User: The target is glucosamine 6-phosphate N-acetyltransferase from Poales.

Target sequence: MTQTQACFADLATLGDNHYVGVIEDPVSGRILASGSVLIERKFIRGGCKVGHIEDVVVDKAARRIHLGQRIVDHLVHYAKTIGCYKVILDCKPDLRGFYKKCGFVESNVQMALYF

Starting nanobody, numbered sequentially: QVQLVESGGGLVQAGGSLRLSCAASGSDFIIIFMGWYRQAPGKQRELVAVISRRGFTRYADSVEGRSTISSDNAKNTVYLQLSSLKPEDTAVYYCNAHAKPPGSGFEFDSYWGQGTQVTVSS

Predicted complex (target, then binder):
């Protein structure tokens, strides 16, 4: 699969606080990668925005064209464009190397309480 | 492995409507997107519509305004309502799921149903 022809397309969103980006094969329309950004609006810091990257996934068959890095870069660009002062995410430990290549640094620890 | 079963195809008159459904089954997978693609004789398979588990949708230009994709996430089932059907909508319609297998990082695989024929007569 030649991924140089893949292009970005937005999926329909449920509001302006949730963006979904995809990379599609331009001929077939197959989704090759996807990810989302949730926009947190901070009331205390004069309405500053933080982007939360979620749900990054990549087609297993397309790994030779670095689609993971491309979809993350796209989401980071989107967050910058709408005025986020940072973008954050949580990931499994085995993905740390991948996100470091995307320019992220380890910052904090996620704590979860399940019901 | 994800198994997909389509239903709802058939013969309809131009201007008519059809509702396709697809149920996904299997164990140990996480569905990311489900959707519909179609393939007319001698043509490449092309997108019709796709929906995420959170309800985000995308439609091909050729069916926008005359199709609605929806899902029942509890049943892992996706529906495609086609209206104002035209002879050029004649094709085999394939259900598709993008799903993460167990133990994968962020990689997904693409799974396909057997297809259901839609024929639109003039």
């Amino acid at each position: 699969m030649t991924q140089t022809q893949a292009c970005f397309a937005d999926l329909a969103t449920l509001g302006d606080n949730h963006y979904v980006g995809v990379i599609e094969d331009p001929v077939s329309g197959r989704i090759l990668a996807s990810g989302s950004v949730l926009i947190e609006r901070k009331f205390i810091r004069g309405g500053c925005k933080v982007g939360h990257i979620e749900d990054v996934v990549v087609d297993k068959a397309a790994r030779r064209i670095h689609l993971g890095q491309r979809i993350v870069d796209h989401l980071v660009h989107y967050a910058k464009t709408i005025g986020c002062y940072k973008v954050i995410l949580d990931c499994k430990p085995d993905l740390r190397g991948f996100y470091k290549k995307c320019g992220f640094v380890e910052s904090n620890v996620q704590m979860a309480l399940y019901f | 492995q994800v198994q997909l079963v389509e239903s709802g195809g058939g013969l309809v008159q131009a201007g008519g409507s059809l509702r396709l459904s697809c149920a996904a089954s299997g164990s140990d997978f996480i569905i990311i997107f489900m959707g519909w693609y179609r393939q007319a004789p001698g043509k490449q398979r092309e997108l019709v519509a796709v929906i995420s588990r959170r309800g985000f949708t995308r439609y091909a230009d050729s069916v926008e305004g005359r199709s609605t994709i929806s899902s029942d996430n509890a049943k892992n089932t996706v529906y495609l309502q086609l209206s104002s059907l035209k002879p050029e909508d004649t094709a085999v319609y394939y259900c598709n799921a993008h799903a993460k297998p167990p133990g994968s990082g962020f990689e997904f695989d693409s799974y396909w149903g057997q297809g259901t024929q839609v024929t639109v007569s003039s």

Advisor: All structures and binding outcomes here are computational predictions, not measurements.

User: The first candidate changes binder Arg58 to Trp and Phe108 to Gln. Arg58 touches target Leu11 and forms a salt bridge with Glu24. Phe108, in CDR3, packs against target Leu32, Val57, Val58 and Asp59, with backbone hydrogen bonds to Val58 and Lys60. What happens?

Advisor: It is predicted to bind far more weakly, with no reliable pose. Losing either the charge pair or the hydrophobic packing could be responsible.

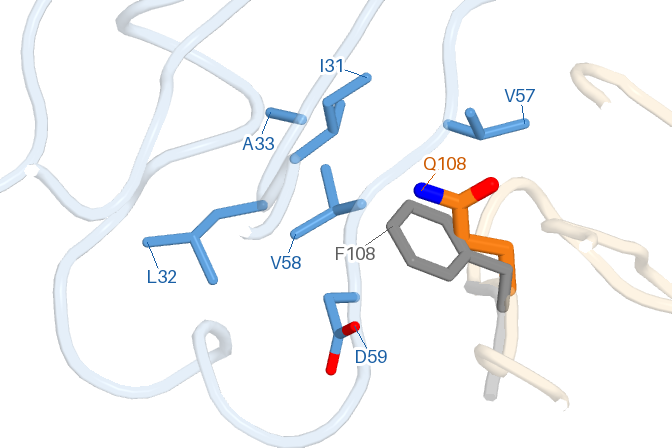
Phe108 to Gln near target Leu32, Val57 and Val58, with the old side chain gray, the new orange and target residues blue. These views use one predicted model apiece and draw its polar contacts as dashes; the text follows the consensus of the predictions, so the two can differ.

User: What about Val50 to Leu and Phe56 to Ile, in CDR2? Val50 touches target Ile31, while Phe56 covers target Ala12, Leu14, His18 and Val20.

Advisor: The pair is predicted to be neutral, so the starting design stays. Leu50 keeps target Ile31, which Phe108 now also touches, and Ile56 meets target Leu11 and Val20. The ring at 56 seems dispensable.

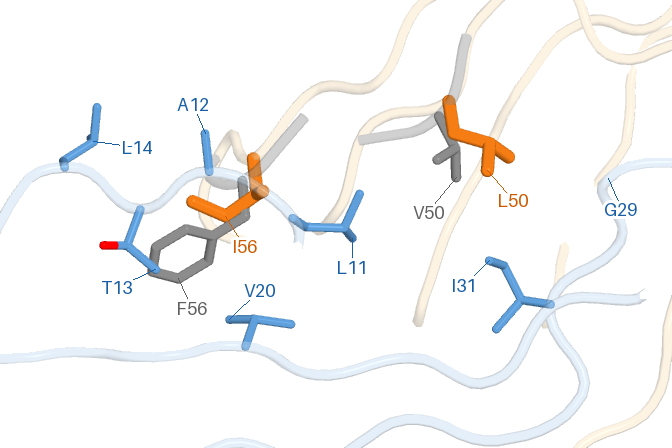
Phe56 to Ile and Val50 to Leu near target Leu11, Val20 and Ile31.

User: And Phe56 to Arg with Phe33 to Leu? Phe33, in CDR1, rests on target Leu11, Ile31 and Ser34.

Advisor: This candidate is inferior by the score and has no dependable pose. Leucine may underfill the space, or arginine may suit its largely nonpolar surroundings poorly.

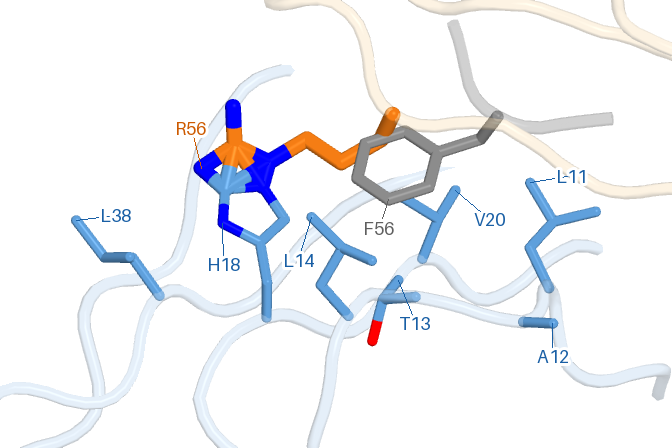
Phe56 to Arg near target Ala12, Leu14, His18 and Val20.

User: Suppose the mutations are Phe56 to Trp, by target Val20, and Phe108 to Leu, by target Val57?

Advisor: Predicted binding is about unchanged, and neither is kept. Trp56 touches target Val20 and Val22. Leu108 retains the backbone bonds and packing on target Val57 and Val58, but loses Leu32 and Asp59. One mutation could be offsetting the other.

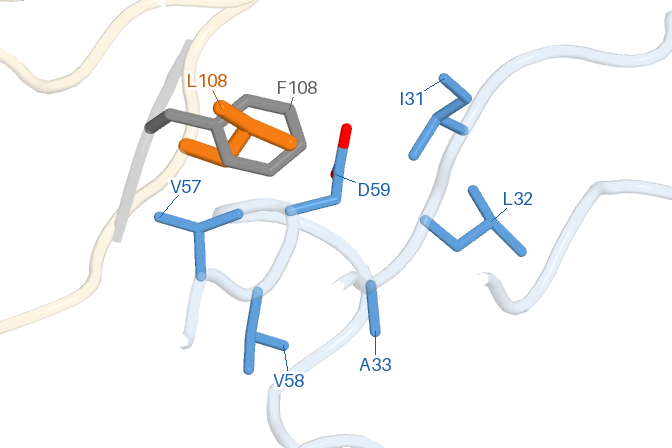
Phe108 to Leu near target Leu32, Val57 and Val58.

User: How about Phe33 to Asn and Phe108 to His, replacing the rings on target Ile31 and Val57, respectively?

Advisor: That is predicted to be strongly deleterious, leaving the pose uncertain. Both replacements are more polar, probably a poor match for these hydrophobic strands.

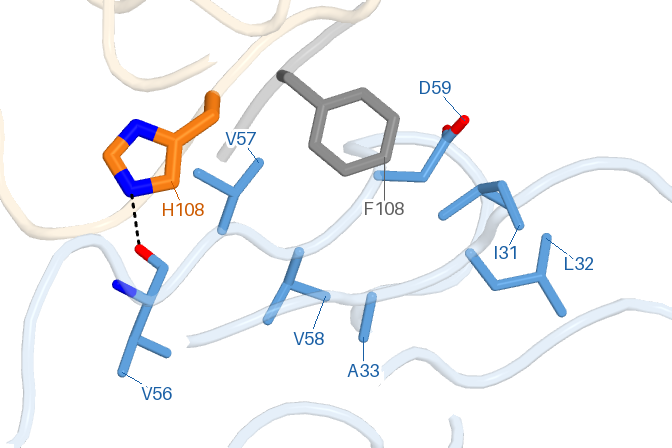
Phe108 to His near target Leu32, Val57 and Val58.

User: What if Phe108 to His comes with Arg58 to Asn, at the salt bridge to target Glu24?

Advisor: Predicted binding is much weaker, and no convincing pose emerges. Asparagine is short and uncharged, so it cannot replace the bridge, though His108 may also contribute.

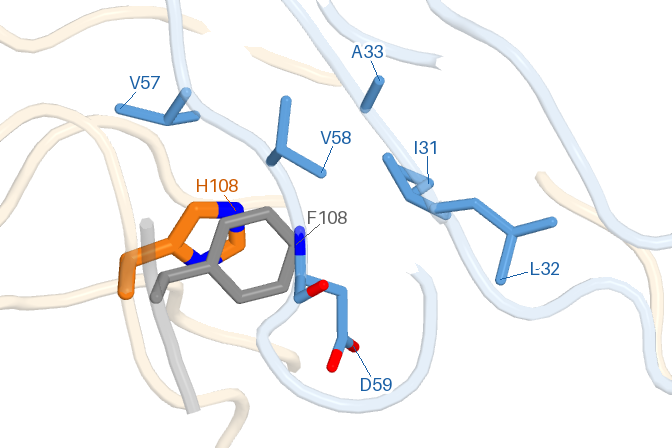
Phe108 to His beside target Ile31, Val57 and Asp59.

User: And Phe56 to Ser with Phe108 to Glu, where the rings cover target Val20 and Val57, respectively?

Advisor: It is far inferior by the score, without a trustworthy pose. Burying a negative charge among hydrophobic residues and near target Asp59 is plausibly costly.

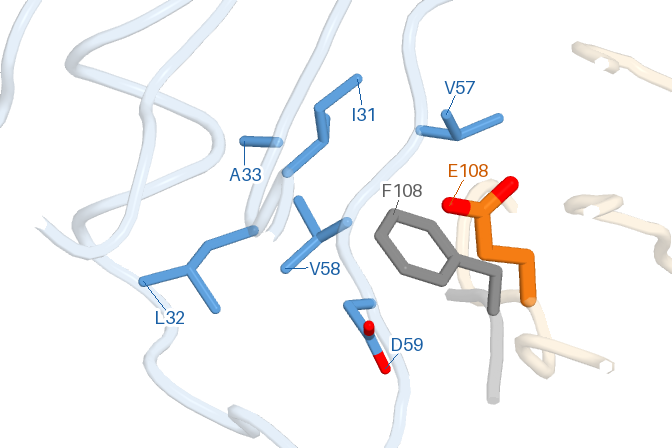
Phe108 to Glu near target Val57, Val58 and Asp59.

User: Next are Phe56 to Ala, on the patch around target Val20, and Pro101 to Asp, a CDR3 residue with no steady target contact.

Advisor: This is predicted to bind more tightly and becomes the best design so far. Ala56 packs on target Leu11 and Val20, Asp101 makes no lasting contact, and binder Asp109 gains a salt bridge to target Lys60. A smaller residue may seat CDR2 better, or CDR3 may shift favorably; the pair cannot be separated.

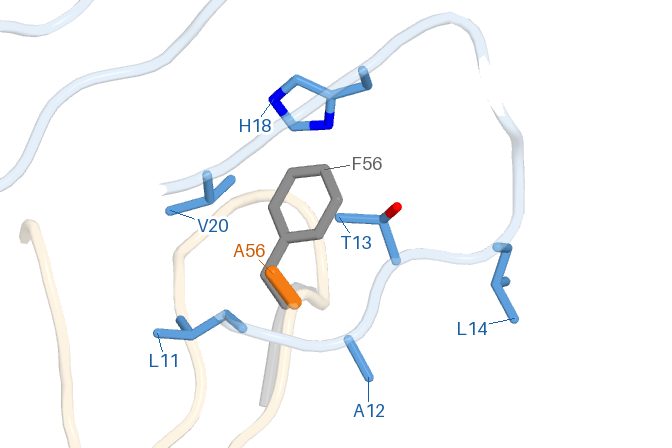
Phe56 to Ala near target Leu11, Ala12 and Val20.

User: From there, what about Arg58 to Tyr and Glu107 to Asp? Arg58 now touches target Ala9 as well as Leu11 and Glu24. Glu107 touches target Lys60 and pairs with Arg63.

Advisor: The predicted effect is strongly deleterious, with no credible pose. Tyrosine removes one salt bridge, and the shorter aspartate may strain the other.

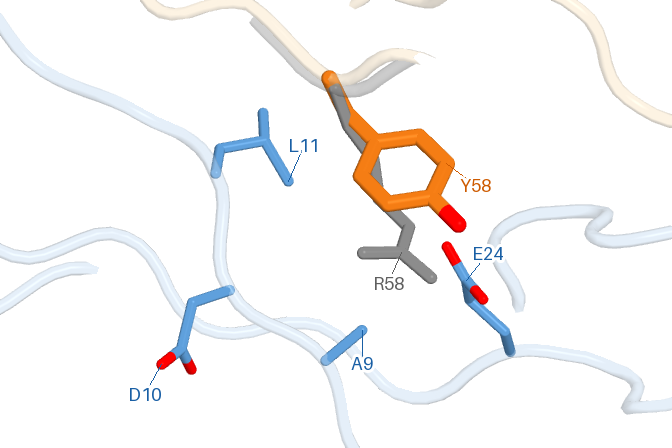
Arg58 to Tyr, laid onto the earlier design's pose, near target Ala9, Leu11 and Glu24.

User: And Arg58 to Thr with Phe108 to Ile, changing the partners of target Glu24 and Val57?

Advisor: Binding is predicted to be far weaker, and the pose is unresolved. Threonine lacks the charge, while branched isoleucine may fit less well than a flat ring.

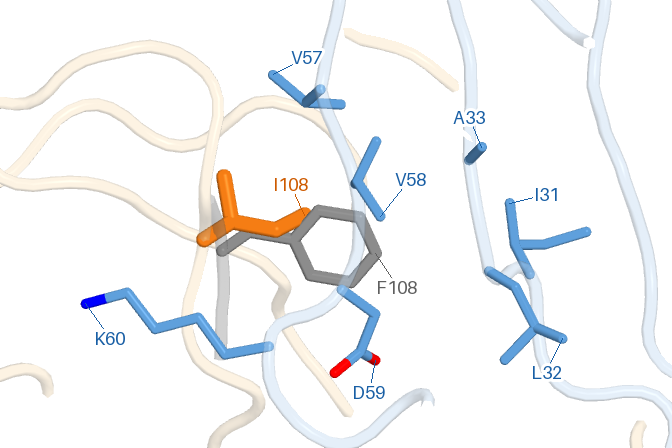
Phe108 to Ile near target Leu32, Val57 and Lys60.

User: Consider Arg54 to Lys and His98 to Leu. Arg54 touches target His18 and pairs with Asp55; His98, in CDR3, lies on target Ile31.

Advisor: The candidate is superior by the score and is now the best design so far. Both residues keep the same partners, so the contacts don't explain the gain. Leucine may suit nonpolar target Ile31 better, while lysine preserves the charge.

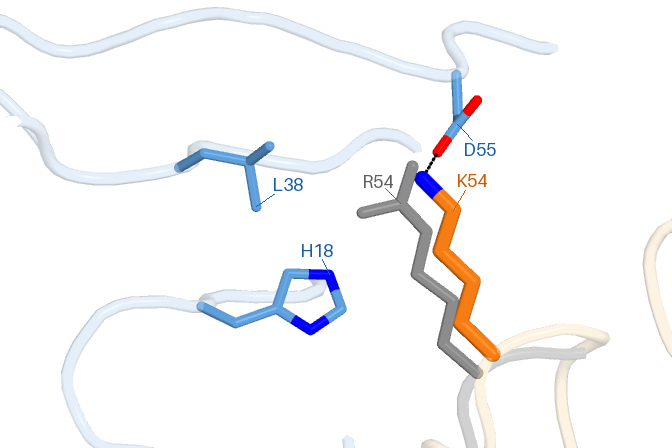
Arg54 to Lys near target His18, Leu38 and Asp55.

User: What about Phe33 to Lys, over target Leu11 and Ile31, plus Phe108 to Leu, over target Val57?

Advisor: It is predicted to bind much more weakly, with no clear pose. A charge on that hydrophobic patch is a likely burden, on top of the smaller residue at 108.

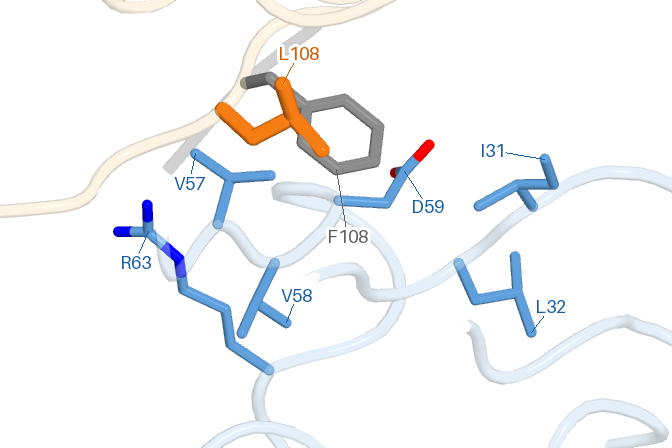
Phe108 to Leu near target Ile31, Leu32 and Val57.

User: And Phe108 to Leu with Thr57 to Asp? Thr57, in CDR2, forms a backbone hydrogen bond with target Ala12.

Advisor: These are predicted to be strongly deleterious. Asp57 keeps that bond, while Leu108 loses target Leu32 and Asp59. The reduced packing or the added negative charge may be to blame.

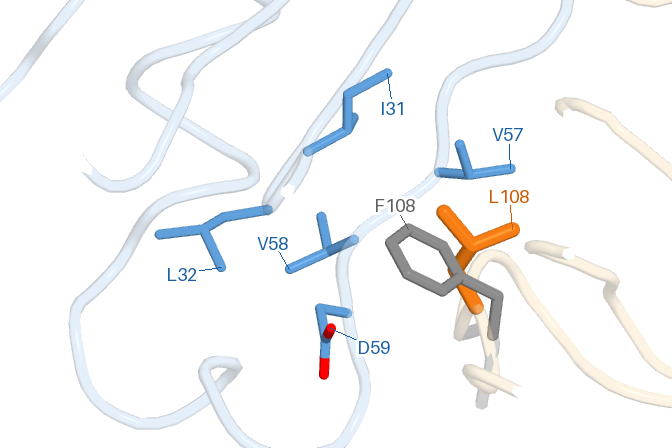
Phe108 to Leu beside target Val57, Val58 and Asp59.

User: How do Val50 to Ile, on target Ile31, and Phe108 to Trp, on target Leu32 and Val57, fare?

Advisor: They are inferior by the score. Trp108 adds target Ile31, Ala33 and Ser34 and hydrogen-bonds to Asp59, and Glu107 packs on target Arg63. However, Ile50 only grazes target Ile31, binder Phe33 loses it, and binder Ile32 loses target Val57. The larger ring may crowd out its neighbors.

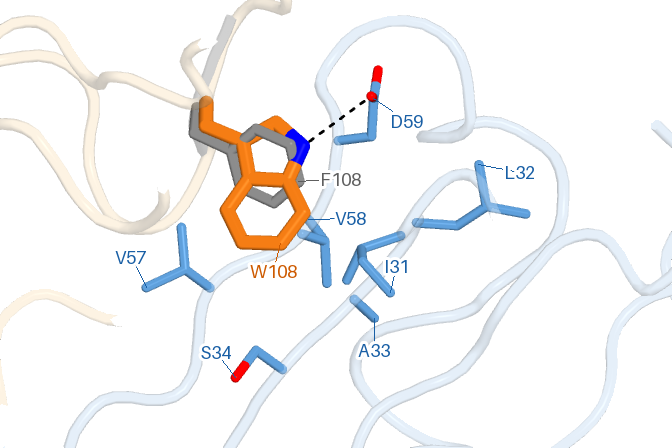
Phe108 to Trp near target Ile31, Ala33, Ser34 and Asp59.

User: What of Arg58 to Phe, at the bridge to target Glu24, alongside Phe108 to Leu, by target Leu32?

Advisor: Much weaker binding is predicted. Phe58 packs on target Asp10, Leu11, Ala12 and Val22, but the bridge is gone. Leu108 again covers less, nearby contacts shift, and binder Ile32 loses target Val57. The new packing apparently cannot repay these losses.

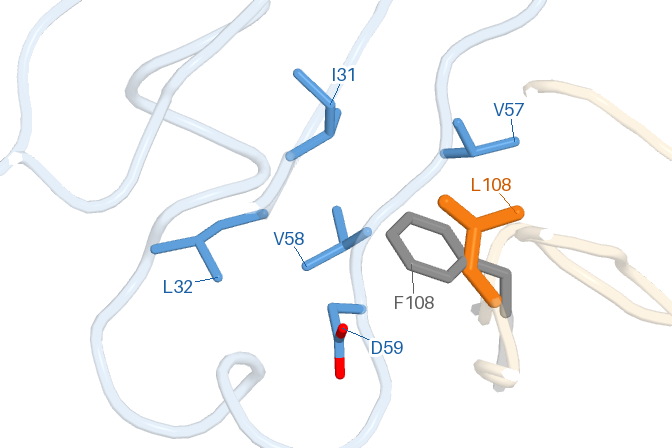
Phe108 to Leu near target Leu32, Val58 and Asp59.

User: And Phe108 to Leu with Ser104 to Lys? Ser104, in CDR3, has a backbone hydrogen bond to target Lys92.

Advisor: The pair is predicted to be deleterious. That bond disappears and Lys104 sits near target Lys60, suggesting repulsion. Leu108 shows the same reduced packing.

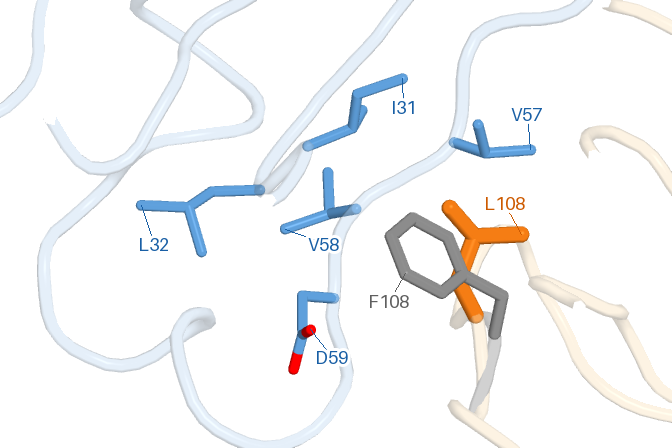
Phe108 to Leu among target Ile31, Val57 and Val58.

User: What if Phe108 to Leu accompanies Pro102 to Asp, a CDR3 residue that just brushes target Lys92?

Advisor: It is far inferior by the score. Asp102 still only brushes that lysine, and Leu108 loses target Leu32 and Asp59. Binder Phe106 gains target Val57 as binder Ile32 loses it. Removing proline may also loosen the loop.

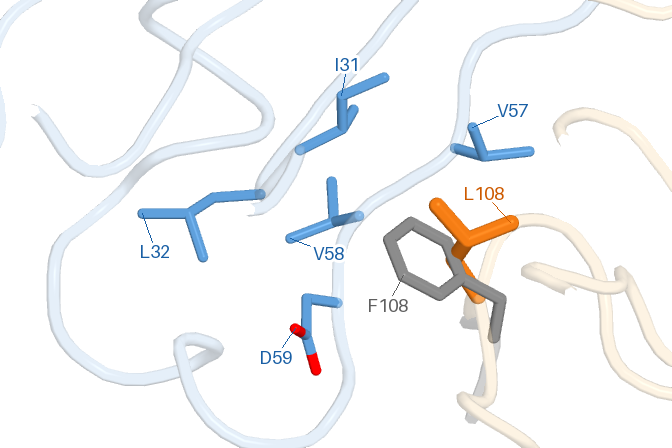
Phe108 to Leu beside target Leu32, Val57 and Asp59.

User: How about Ser52 to Asn and Thr57 to Asn, in CDR2? Ser52 has no steady contact, and Thr57 bonds to the backbone of target Ala12.

Advisor: This is predicted to be beneficial, making it the best design so far. Asn52 lightly touches target Val20, and Asn57 keeps the backbone bond. Such small contact changes leave the gain unexplained.

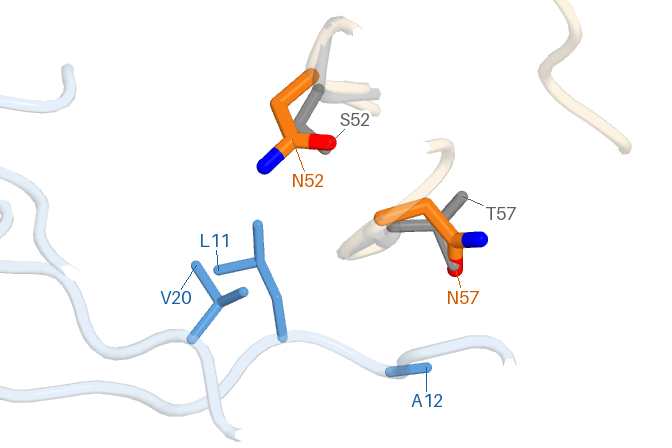
Thr57 to Asn and Ser52 to Asn near target Leu11, Ala12 and Val20.

User: And Phe106 to Trp with Phe108 to Lys? Phe106 packs on target Val58, Leu95 and Phe98 and bonds to the Val58 backbone, while Phe108 spans target Leu32 and Val57 through Asp59.

Advisor: The candidate is predicted to bind far more weakly. Trp106 keeps those contacts. Lys108 holds its backbone bonds but packs only on target Val57, so lost hydrophobic coverage is the likelier cause.

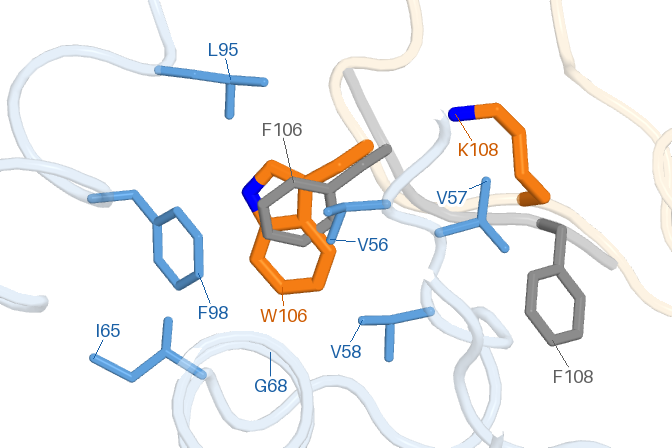
Phe108 to Lys and Phe106 to Trp near target Val57, Val58, Leu95 and Phe98.

User: Which design is best overall?

Advisor: It carries Ser52 to Asn, Arg54 to Lys, Phe56 to Ala, Thr57 to Asn, His98 to Leu and Pro101 to Asp. It is far superior to the start by the score, with a confidently predicted interface.

Final sequence: QVQLVESGGGLVQAGGSLRLSCAASGSDFIIIFMGWYRQAPGKQRELVAVINRKGANRYADSVEGRSTISSDNAKNTVYLQLSSLKPEDTAVYYCNALAKDPGSGFEFDSYWGQGTQVTVSS

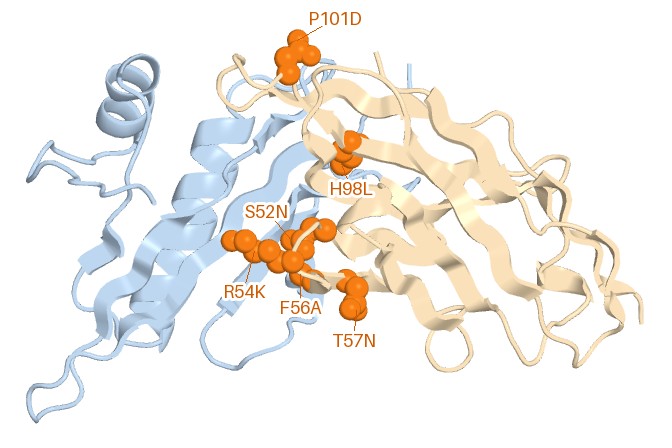
The final complex, with the target pale blue, the binder pale orange and side chains that differ from the start as orange spheres.

User: What does this target want from a binder?

Advisor: The predictions favor hydrophobic packing on its strands, supported by backbone bonds and salt bridges. Binder Phe106 and Phe108 anchor CDR3 along target Val57 to Lys60, while binder Phe33, Val50 and Leu98 cover target Ile31. Framework Tyr37 and Leu47 hold the target loop from Ser28 to Arg30.

Charges are favored opposite their complements: binder Arg58 with target Glu24, Lys54 with target Asp55, and Asp109 with target Lys60. Binder position 56 needs no ring, with alanine sufficing, and uncharged asparagine at 57 preserves the bond to target Ala12.

Mutations came in pairs, so individual effects remain inferences. Still, the predictions argue against replacing binder Phe33 or Arg58, putting a positive charge near target Lys60, or placing polar, charged or oversized residues at binder 108, where even leucine never appears in an improved candidate.